# Antibody recognition of a Citricoccus cytoplasmic protein

The target was a cytoplasmic protein from Citricoccus, or possibly one domain of it: MSQDPTETDGDLYATIFENEKVRVLEYRDTPGTRTHKHHHGDSLMVTLSDFQREITVAGSTRPVPLAANQVQWLPAQDHVGHNVGTTDTHVLFVELK

The starting binder was an antibody Fv with these variable domains: VH: QVQLVQSGAEVKKPGASVKVSCKASGYTSTFLGMHWVRQAPGQGLEWIGKIMPYYNLTHFNQKFEDRATLTVDRSTSTVYMELSSLRSEDTAVYYCAKRYYTSFGYWGQGTTVTVSS VL: DIQMTQSPSSLSASVGDRVTITCRTSGNIDDALAWYQQKPGKAPKLLIYNADNLEDAVPSRFSGSGSGTDYTLTISSLQPEDFATYYCQHYYSYPYTFGGGTKVEIK

The predicted pose of the binder on its target:
């Protein structure tokens, strides 16, 4: 299992809220940014910007173009994210404990 | 492109403090982290810590945690690294560094800090 | 803390030689490893990220390999401009640490 994103990519991920039920991570990057491989637990992903990303899971890369103000379930996974678009990524991850 | 410009060389006595600045120019974001790394003469590189300026969120190498302080002036996009209780072994070139792509691709020019009696 | 043991600490080689530098880690870093080149008086320059990905504009004679706790930087045909010190660095967890460096001298 890969490491926590606040340790692998602690210059991109910030914990903005945490209690016994949830941890909320705020993630921001700029075009071209590629994360290190990291682990997300089960979470809701809330987009706050339009972006074009590629997500790599187990060596397999998929495009993830999303509009702002979307909510998606992110099942627990290890992945690498890569901003391949022309806009910043801005996302909240609401992790369930 | 991001450029990182650091303050000039410092000469200090043991027991003093030093404060090194790193100003980011070009397109920058205060939400993203800035790292500090040092290199003693003829020695390797040592990670000191990082700050996410917007959040004023820091993480330090434990070796420096009791002596190092990272602060920010967001209006000027400038980060400061202060090291207190200086010793001769703190003589080094101090670099700020920022992520480009996956790793430290942007580096400041370095600031030489000399600690001598 | 994850320790980075880099070897050799120095080497001399001729132009055209294949040069291999190794970095051994005290724990699994899951390919979270970069290689840097540093010339005297200059800041380090990123060569390799994620263990085996070549940074843009870096000559193809440089390559990275390895996994887990054992990683290698290879220069397939050493050139005069490759005279420098090379560092590995992990970014698996805080604190980030660097190897002790390998000084490469052109004979």
């Amino acid at each position: 299992m890969s490491q926590d994103p606040t340790e692998t990519d602690g210059d991109l991920y910030a914990t903005i809220f945490e209690n016994e039920k949830v941890r909320v991570l705020e993630y921001r990057d700029t075009p071209g940014t590629r994360t290190h491989k990291h682990h997300h637990g089960d979470s809701l992903m809330v987009t706050l910007s339009d972006f074009q990303r590629e997500i790599t899971v187990a060596g397999s890369t998929r495009p993830v173009p999303l509009a702002a103000n979307q909510v998606q379930w992110l099942p627990a996974q290890d992945h690498v994210g890569h901003n391949v678009g022309t806009t910043d990524t801005h996302v909240l991850f609401v992790e369930l404990k | 492109q991001v450029q990182l410009v650091q303050s000039g060389a410092e000469v200090k006595k043991p027991g003093a403090s030093v404060k090194v600045s790193c100003k980011a120019s070009g397109y920058t974001s205060t939400f993203l982290g800035m790292h500090w790394v040092r290199q003693a003469p003829g020695q390797g590189l040592e990670w000191i810590g990082k700050i996410m300026p917007y959040y004023n969120l820091t993480h330090f190498n434990q070796k420096f945690e009791d002596r190092a302080t990272l602060t920010v002036d967001r209006s000027t996009s400038t980060v400061y690294m202060e090291l207190s209780s200086l010793r001769s072994e703190d003589t080094a070139v101090y670099y700020c560094a920022k992520r480009y792509y996956t790793s430290f691709g942007y580096w400041g020019q370095g600031t030489t800090v000399t600690v001598s009696s | 803390d994850i320790q980075m043991t880099q070897s050799p600490s120095s080497l001399s080689a001729s132009v055209g030689d294949r040069v291999t530098i190794t970095c051994r880690t005290s724990g699994n870093i899951d390919d979270a490893l970069a290689w840097y080149q540093q010339k005297p008086g200059k800041a380090p320059k990123l060569l390799i990220y994620n263990a085996d990905n070549l940074e843009d504009a870096v000559p193809s004679r440089f390559s990275g390999s390895g996994s887990g706790t054992d990683y290698t930087l290879t220069i397939s045909s050493l050139q005069p401009e490759d005279f420098a010190t090379y560092y590995c660095q992990h970014y698996y967890s805080y604190p980030y640490t660097f190897g002790g460096g390998t000084k490469v001298e052109i004979k």

The site combined an acidic stretch near the target's N terminus (Glu7, Asp9, Asp11), a strand surface (Ala14, Ile16, Glu26, Arg28) and a loop running from Gly32 to Lys37. The heavy chain covered Asp11, the strands and much of the loop, while the light chain met the N-terminal segment, His36 and Lys37. Residues are numbered sequentially along each chain, not by an antibody convention.

Every structure and effect described here was computed, and none was confirmed by experiment. Each design was compared with its parent, the best design up to that point.

## Light-chain Tyr92Arg

With light-chain Tyr92Arg in CDR-L3, the design underperformed in silico. The tyrosine had rested against target Gln3, and arginine kept that contact while adding a hydrogen bond. Elsewhere, heavy-chain His35 gained a hydrogen bond to target Asp11, and heavy-chain Leu32 left target Leu12. These mixed changes did not clearly explain the result.

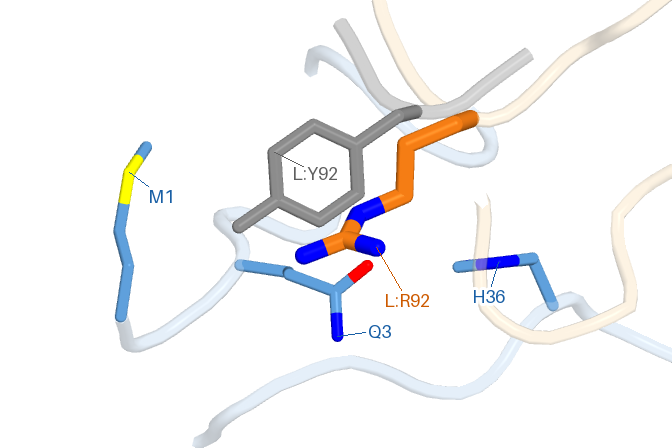
Light-chain Tyr92Arg, with the old side chain in gray, the new one in orange and target Met1, Gln3 and His36 in blue. The close-ups each come from a single predicted structure, whose polar contacts are dashed; only those that persist from model to model count as bonds in the text.

## Heavy-chain Gly33Lys + light-chain Tyr92Arg

The calculation strongly disfavored heavy-chain Gly33Lys + light-chain Tyr92Arg, and no reliable binding geometry emerged. In the parent, Gly33 of CDR-H1 lay close enough to target Asp11 for a hydrogen bond between their backbones. Since Tyr92Arg alone had cost less, the lysine probably added to the damage, being too large for that space despite its complementary charge.

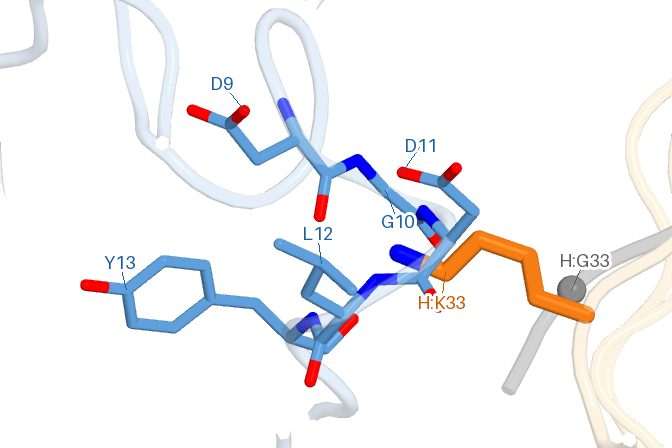
Heavy-chain Gly33Lys superimposed on the parent's pose, beside target Asp9 through Tyr13.

## Light-chain Asp30Tyr + Tyr91Asn

Predicted affinity decreased with light-chain Asp30Tyr + Tyr91Asn. Asp30 in CDR-L1 had formed a salt bridge with target Lys37, whereas its replacement only grazed target Met1. In CDR-L3, Asn91 stayed against target His36 and added a hydrogen bond to it. The lost charge pair may have outweighed that gain, although the mutations were not tested separately.

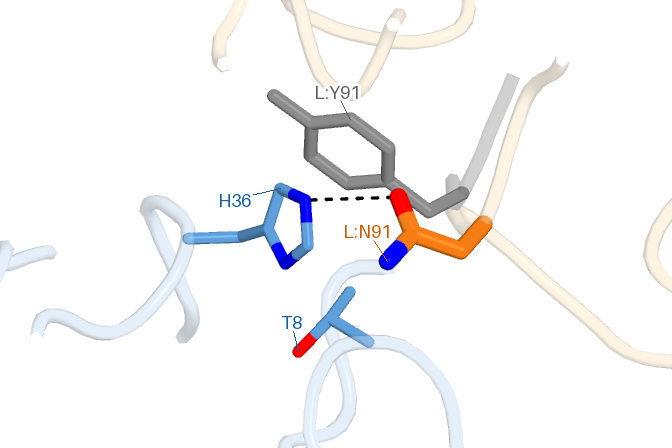
Light-chain Tyr91Asn near target Thr8 and His36.

## Heavy-chain Leu57Ile + light-chain Asp30Pro

The modelled interface deteriorated sharply with heavy-chain Leu57Ile + light-chain Asp30Pro. Leu57 in CDR-H2 had packed against target Ala14, but the differently branched isoleucine merely brushed Ala14 and Thr15. Proline gave up the salt bridge to target Lys37 for a marginal contact with Met1. Either loss could have contributed.

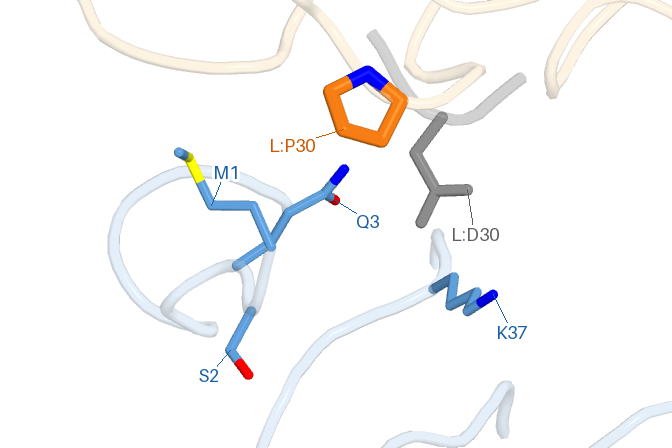
Light-chain Asp30Pro with target Met1, Ser2, Gln3 and Lys37.

## Heavy-chain Tyr55Ile

Heavy-chain Tyr55Ile, in CDR-H2, caused a large decrease in predicted affinity, and the antibody could no longer be placed with confidence. The tyrosine had lain across target Ala14, Ile16 and Glu26 and hydrogen-bonded to Glu26. Isoleucine is hydrophobic but lacks the ring's reach and its hydroxyl, which appeared to suit this partly polar strand surface.

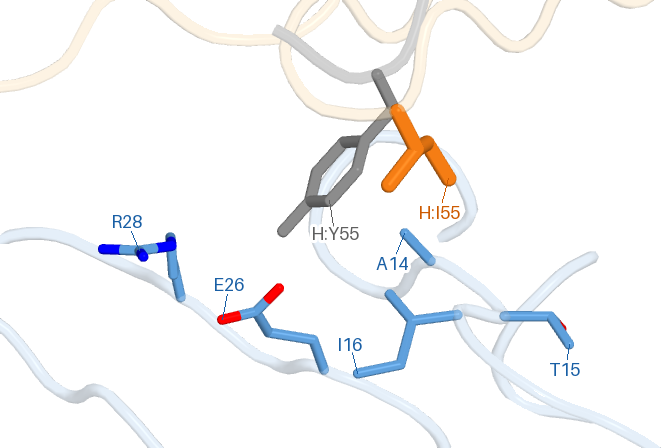
Heavy-chain Tyr55Ile overlaid on the parent's pose, facing target Ala14, Ile16, Glu26 and Arg28.

## Heavy-chain Gly33Arg + light-chain Tyr92Phe

The design carrying heavy-chain Gly33Arg + light-chain Tyr92Phe underperformed badly in silico and gave no dependable complex. Phenylalanine retained the kind of ring that had met target Gln3, while arginine introduced a long side chain where the backbone had approached target Asp11. Crowding at position 33 was the likelier cause, though it was not isolated.

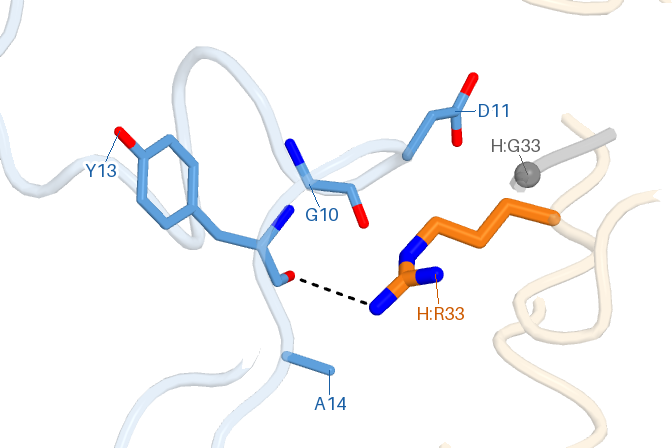
Heavy-chain Gly33Arg near target Gly10, Asp11, Tyr13 and Ala14.

## Heavy-chain Tyr27Asn + Arg99Asp + Tyr101Arg

Heavy-chain Tyr27Asn + Arg99Asp + Tyr101Arg was heavily disfavored by the calculation, which left the binding mode unresolved. Tyr27 in CDR-H1 had scarcely reached the target, and Tyr101 in CDR-H3 had leaned on target Gly32. Arg99, also in CDR-H3, had done much more, forming salt bridges with target Asp9 and Asp11, touching Leu12 and bonding to the Arg34 backbone. An aspartate among those acidic residues would plausibly be repelled, but the other mutations may have shared the blame.

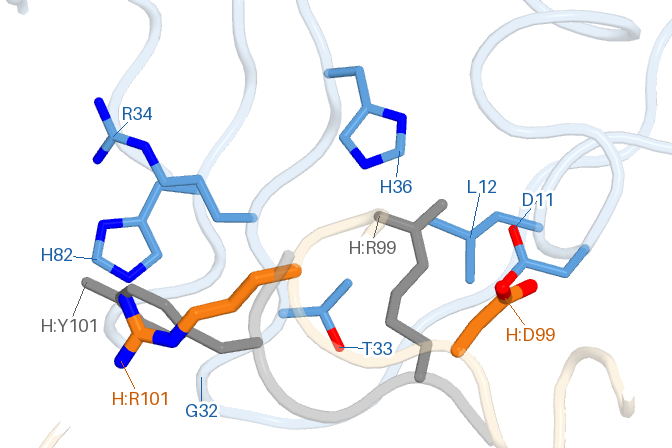
Heavy-chain Arg99Asp + Tyr101Arg placed on the parent's pose, with target Asp11, Leu12, Gly32 and Arg34.

## Light-chain Asp30Ile

Predicted affinity decreased steeply with light-chain Asp30Ile. The salt bridge to target Lys37 disappeared, and isoleucine found no lasting partner. Heavy-chain Tyr55 also lost its packing against target Glu26. This single mutation supported the inference that removing Asp30 had hurt the earlier paired designs.

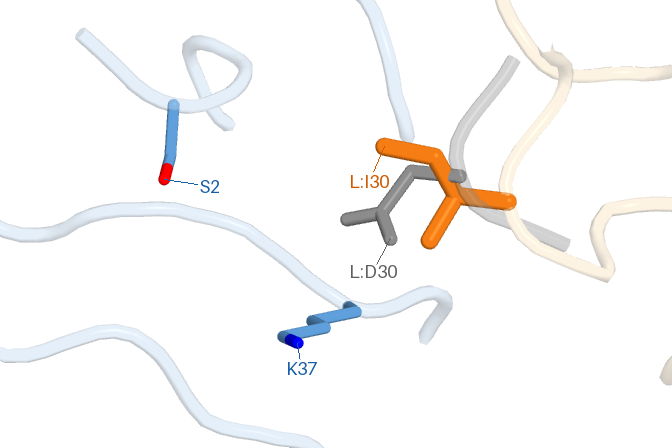
Light-chain Asp30Ile beside target Ser2 and Lys37.

## Heavy-chain Ser103Ala

The modelled interface deteriorated with heavy-chain Ser103Ala in CDR-H3. Neither residue made a persistent target contact. Elsewhere, despite some new contacts, heavy-chain Gly33 lost its backbone bond to target Asp11, and heavy-chain Leu32 and Met52 left target Leu12. The effect was presumably indirect, perhaps because the serine hydroxyl helped shape the loop.

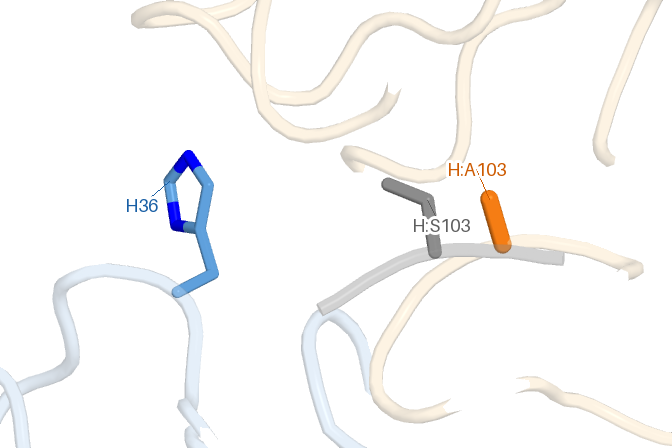
Heavy-chain Ser103Ala with target His36.

## Heavy-chain Phe31Gln

Heavy-chain Phe31Gln, in CDR-H1, underperformed the parent in silico. The phenyl ring had lain against target Arg28, whereas glutamine held no stable contact. Aromatic faces pair well with arginine, and a new backbone hydrogen bond from light-chain Tyr94 to target Glu7 apparently did not make up for the loss.

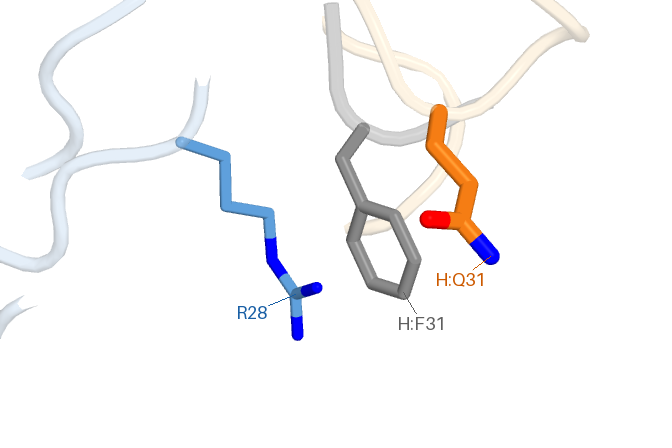
Heavy-chain Phe31Gln next to target Arg28.

## Heavy-chain Gly33His + Arg99Phe

Combining heavy-chain Gly33His + Arg99Phe greatly decreased predicted affinity and left no trustworthy pose. Both original residues had engaged target Asp11, one through its backbone and the other through its charge. Added bulk at position 33 and the loss of a cation at 99 were each plausible causes.

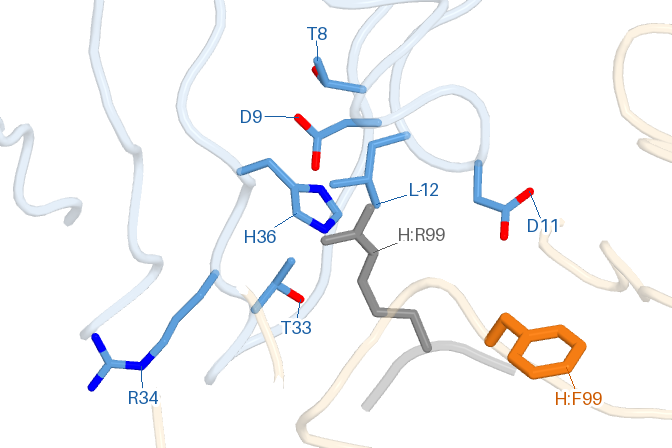
Heavy-chain Arg99Phe among target Asp9, Asp11, Leu12, Arg34 and His36.

## Heavy-chain Tyr101Glu + light-chain Tyr94Arg

The modelled interface improved with heavy-chain Tyr101Glu + light-chain Tyr94Arg, and this design became the parent. Tyr94 in CDR-L3 had simply rested on target Glu7 and Gly10. Arginine formed a salt bridge with Glu7, bonded to it through its own backbone and reached the backbone of target Thr6.

Glu101 exchanged packing against target Gly32 for a backbone-to-backbone bond with Arg34, and heavy-chain His35 engaged target Asp11. Matching a cation to the acidic helix was an attractive explanation, but neither mutation could be credited alone.

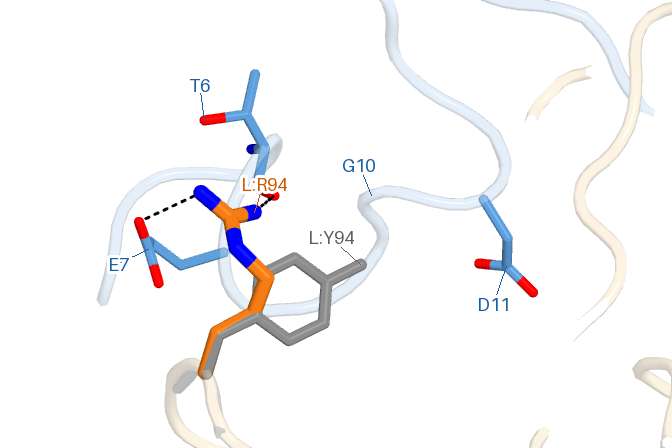
Light-chain Tyr94Arg with target Thr6, Glu7, Gly10 and Asp11.

## Heavy-chain Arg99Gln

On the new parent, heavy-chain Arg99Gln was strongly disfavored by the calculation, and no convincing complex was obtained. Glutamine can donate hydrogen bonds, but it is shorter and neutral, so it could not reproduce the salt bridges to target Asp9 and Asp11. Polarity alone seemed insufficient here.

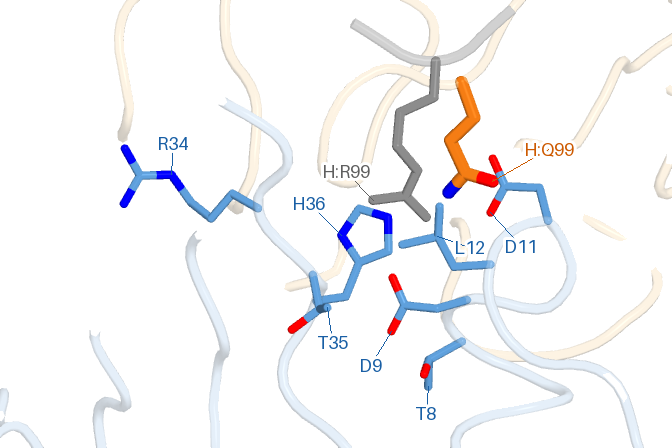
Heavy-chain Arg99Gln superimposed on the parent's pose, near target Asp9, Asp11, Leu12 and Arg34.

## Heavy-chain Gly33Ala

Heavy-chain Gly33Ala increased predicted affinity and was carried forward. Alanine packed against target Asp11 in place of glycine's backbone hydrogen bond. Nearby, heavy-chain Lys50 traded packing contacts for a salt bridge to Asp11, and heavy-chain Tyr54 gained packing and a hydrogen bond with target Arg28, while heavy-chain Leu32 left target Leu12. A methyl group apparently fitted a space that may have been too tight for lysine, arginine or histidine.

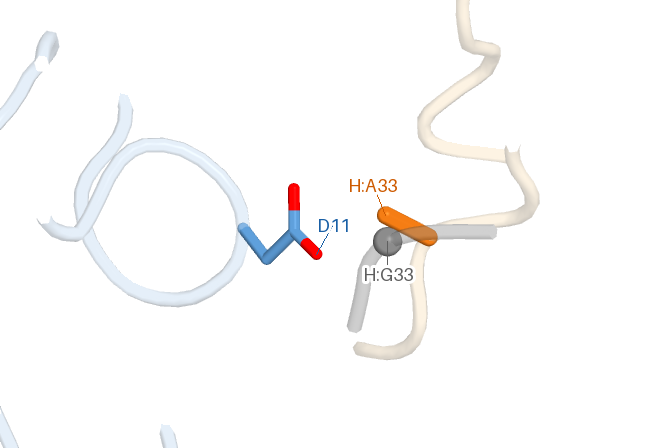
Heavy-chain Gly33Ala beside target Asp11.

## Heavy-chain Phe31Tyr + light-chain Asp30Gly

With heavy-chain Phe31Tyr + light-chain Asp30Gly, the design underperformed by a wide margin in silico. Tyr31 preserved the ring contact with target Arg28, although heavy-chain Tyr54 lost its hold on that residue. Asp30 had by now engaged target His36 as well as Lys37, and glycine kept neither contact. That loss matched the earlier results at position 30, without excluding a cost from Tyr31.

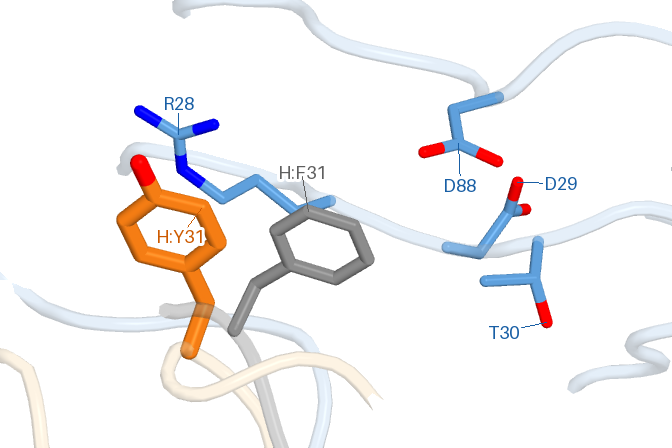
Heavy-chain Phe31Tyr with target Arg28, Asp29, Thr30 and Asp88.

## Heavy-chain Lys50Arg + Tyr100Ser + light-chain Tyr91Asp

The calculation favored heavy-chain Lys50Arg + Tyr100Ser + light-chain Tyr91Asp, and all three mutations passed into the parent. Arg50 in CDR-H2 kept lysine's bond to the target Gly10 backbone and its salt bridge with Asp11, and added packing against Gly10. Asp91 stayed against target His36 and gained a hydrogen bond to it. Position 100 in CDR-H3 had no consistent target contact before or after.

Heavy-chain Arg99 shifted from target Asp9 and Leu12 to a salt bridge with Asp11, and heavy-chain Glu101 picked up contacts with target Gly32 and Arg34. Better polar pairing around Asp11 and His36 may have accounted for the gain, but the individual contributions remained unknown.

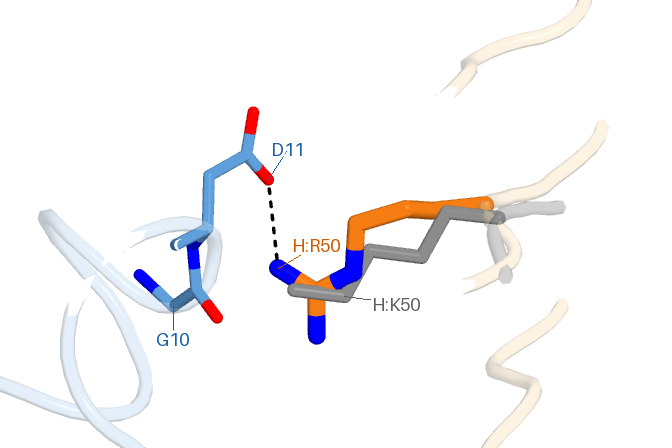
Heavy-chain Lys50Arg next to target Gly10 and Asp11.

## Heavy-chain Ala33Gly + Glu101Val + light-chain Ala32Phe

The modelled interface deteriorated markedly with heavy-chain Ala33Gly + Glu101Val + light-chain Ala32Phe. Glycine lost the packing against target Asp11 without recovering its former hydrogen bond. Val101 still touched target Gly32 but lacked the backbone bond to Arg34, and heavy-chain Tyr54 released target Arg28. In CDR-L1, Phe32 spread across target Arg34, Thr35 and His36, where alanine had met only His36. That broader contact did not rescue a design that also reversed a previously favored mutation.

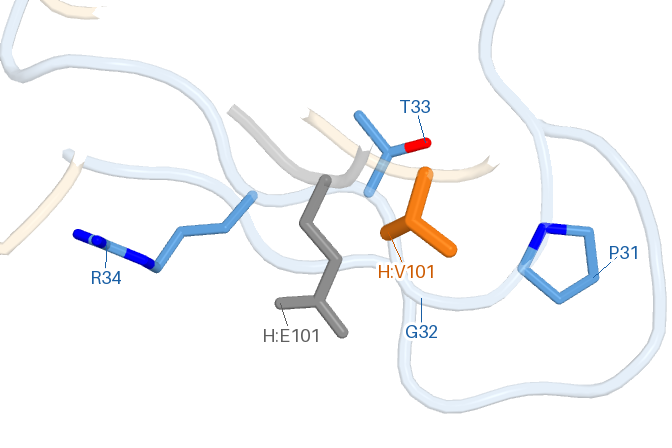
Heavy-chain Glu101Val beside target Pro31 through Arg34.

## The resulting antibody and the target's preferences

The best design combined heavy-chain Gly33Ala + Lys50Arg + Tyr100Ser + Tyr101Glu with light-chain Tyr91Asp + Tyr94Arg. It far outperformed the starting antibody in silico, and its interface was predicted with confidence.

Its sequence was: VH: QVQLVQSGAEVKKPGASVKVSCKASGYTSTFLAMHWVRQAPGQGLEWIGRIMPYYNLTHFNQKFEDRATLTVDRSTSTVYMELSSLRSEDTAVYYCAKRSETSFGYWGQGTTVTVSS VL: DIQMTQSPSSLSASVGDRVTITCRTSGNIDDALAWYQQKPGKAPKLLIYNADNLEDAVPSRFSGSGSGTDYTLTISSLQPEDFATYYCQHDYSRPYTFGGGTKVEIK

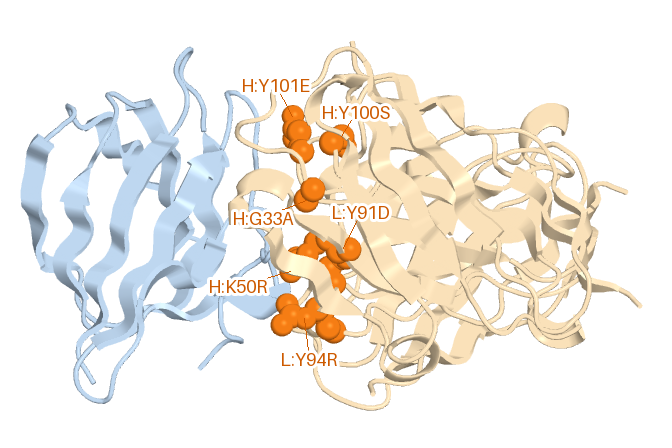
The final complex, with the target in pale blue, the binder in pale orange and side chains that differ from the start as orange spheres.

The predictions favored a binder that met the target's acidic N-terminal stretch with positive charge. Heavy-chain Arg50 and Arg99 converged on target Asp11, supported by heavy-chain His35 and a small alanine at position 33, while light-chain Arg94 paired with target Glu7. Along the target loop, the favored residues were acidic: light-chain Asp30 for Lys37, light-chain Asp91 for His36, and heavy-chain Glu101, whose bond to Arg34 used the backbone. The strands suited heavy-chain aromatics, with Tyr55 over target Ala14, Ile16 and Glu26, and Tyr54 and, earlier, Phe31 against target Arg28. Of the retained mutations, only Gly33Ala was tested alone.

The calculations argued against removing the charge of heavy-chain Arg99 or light-chain Asp30, replacing the rings at heavy-chain positions 31 and 55, or putting a bulky residue at heavy-chain position 33. They also preferred keeping light-chain Tyr92, although arginine offered an extra hydrogen bond, and heavy-chain Ser103, although it had no steady partner on the target.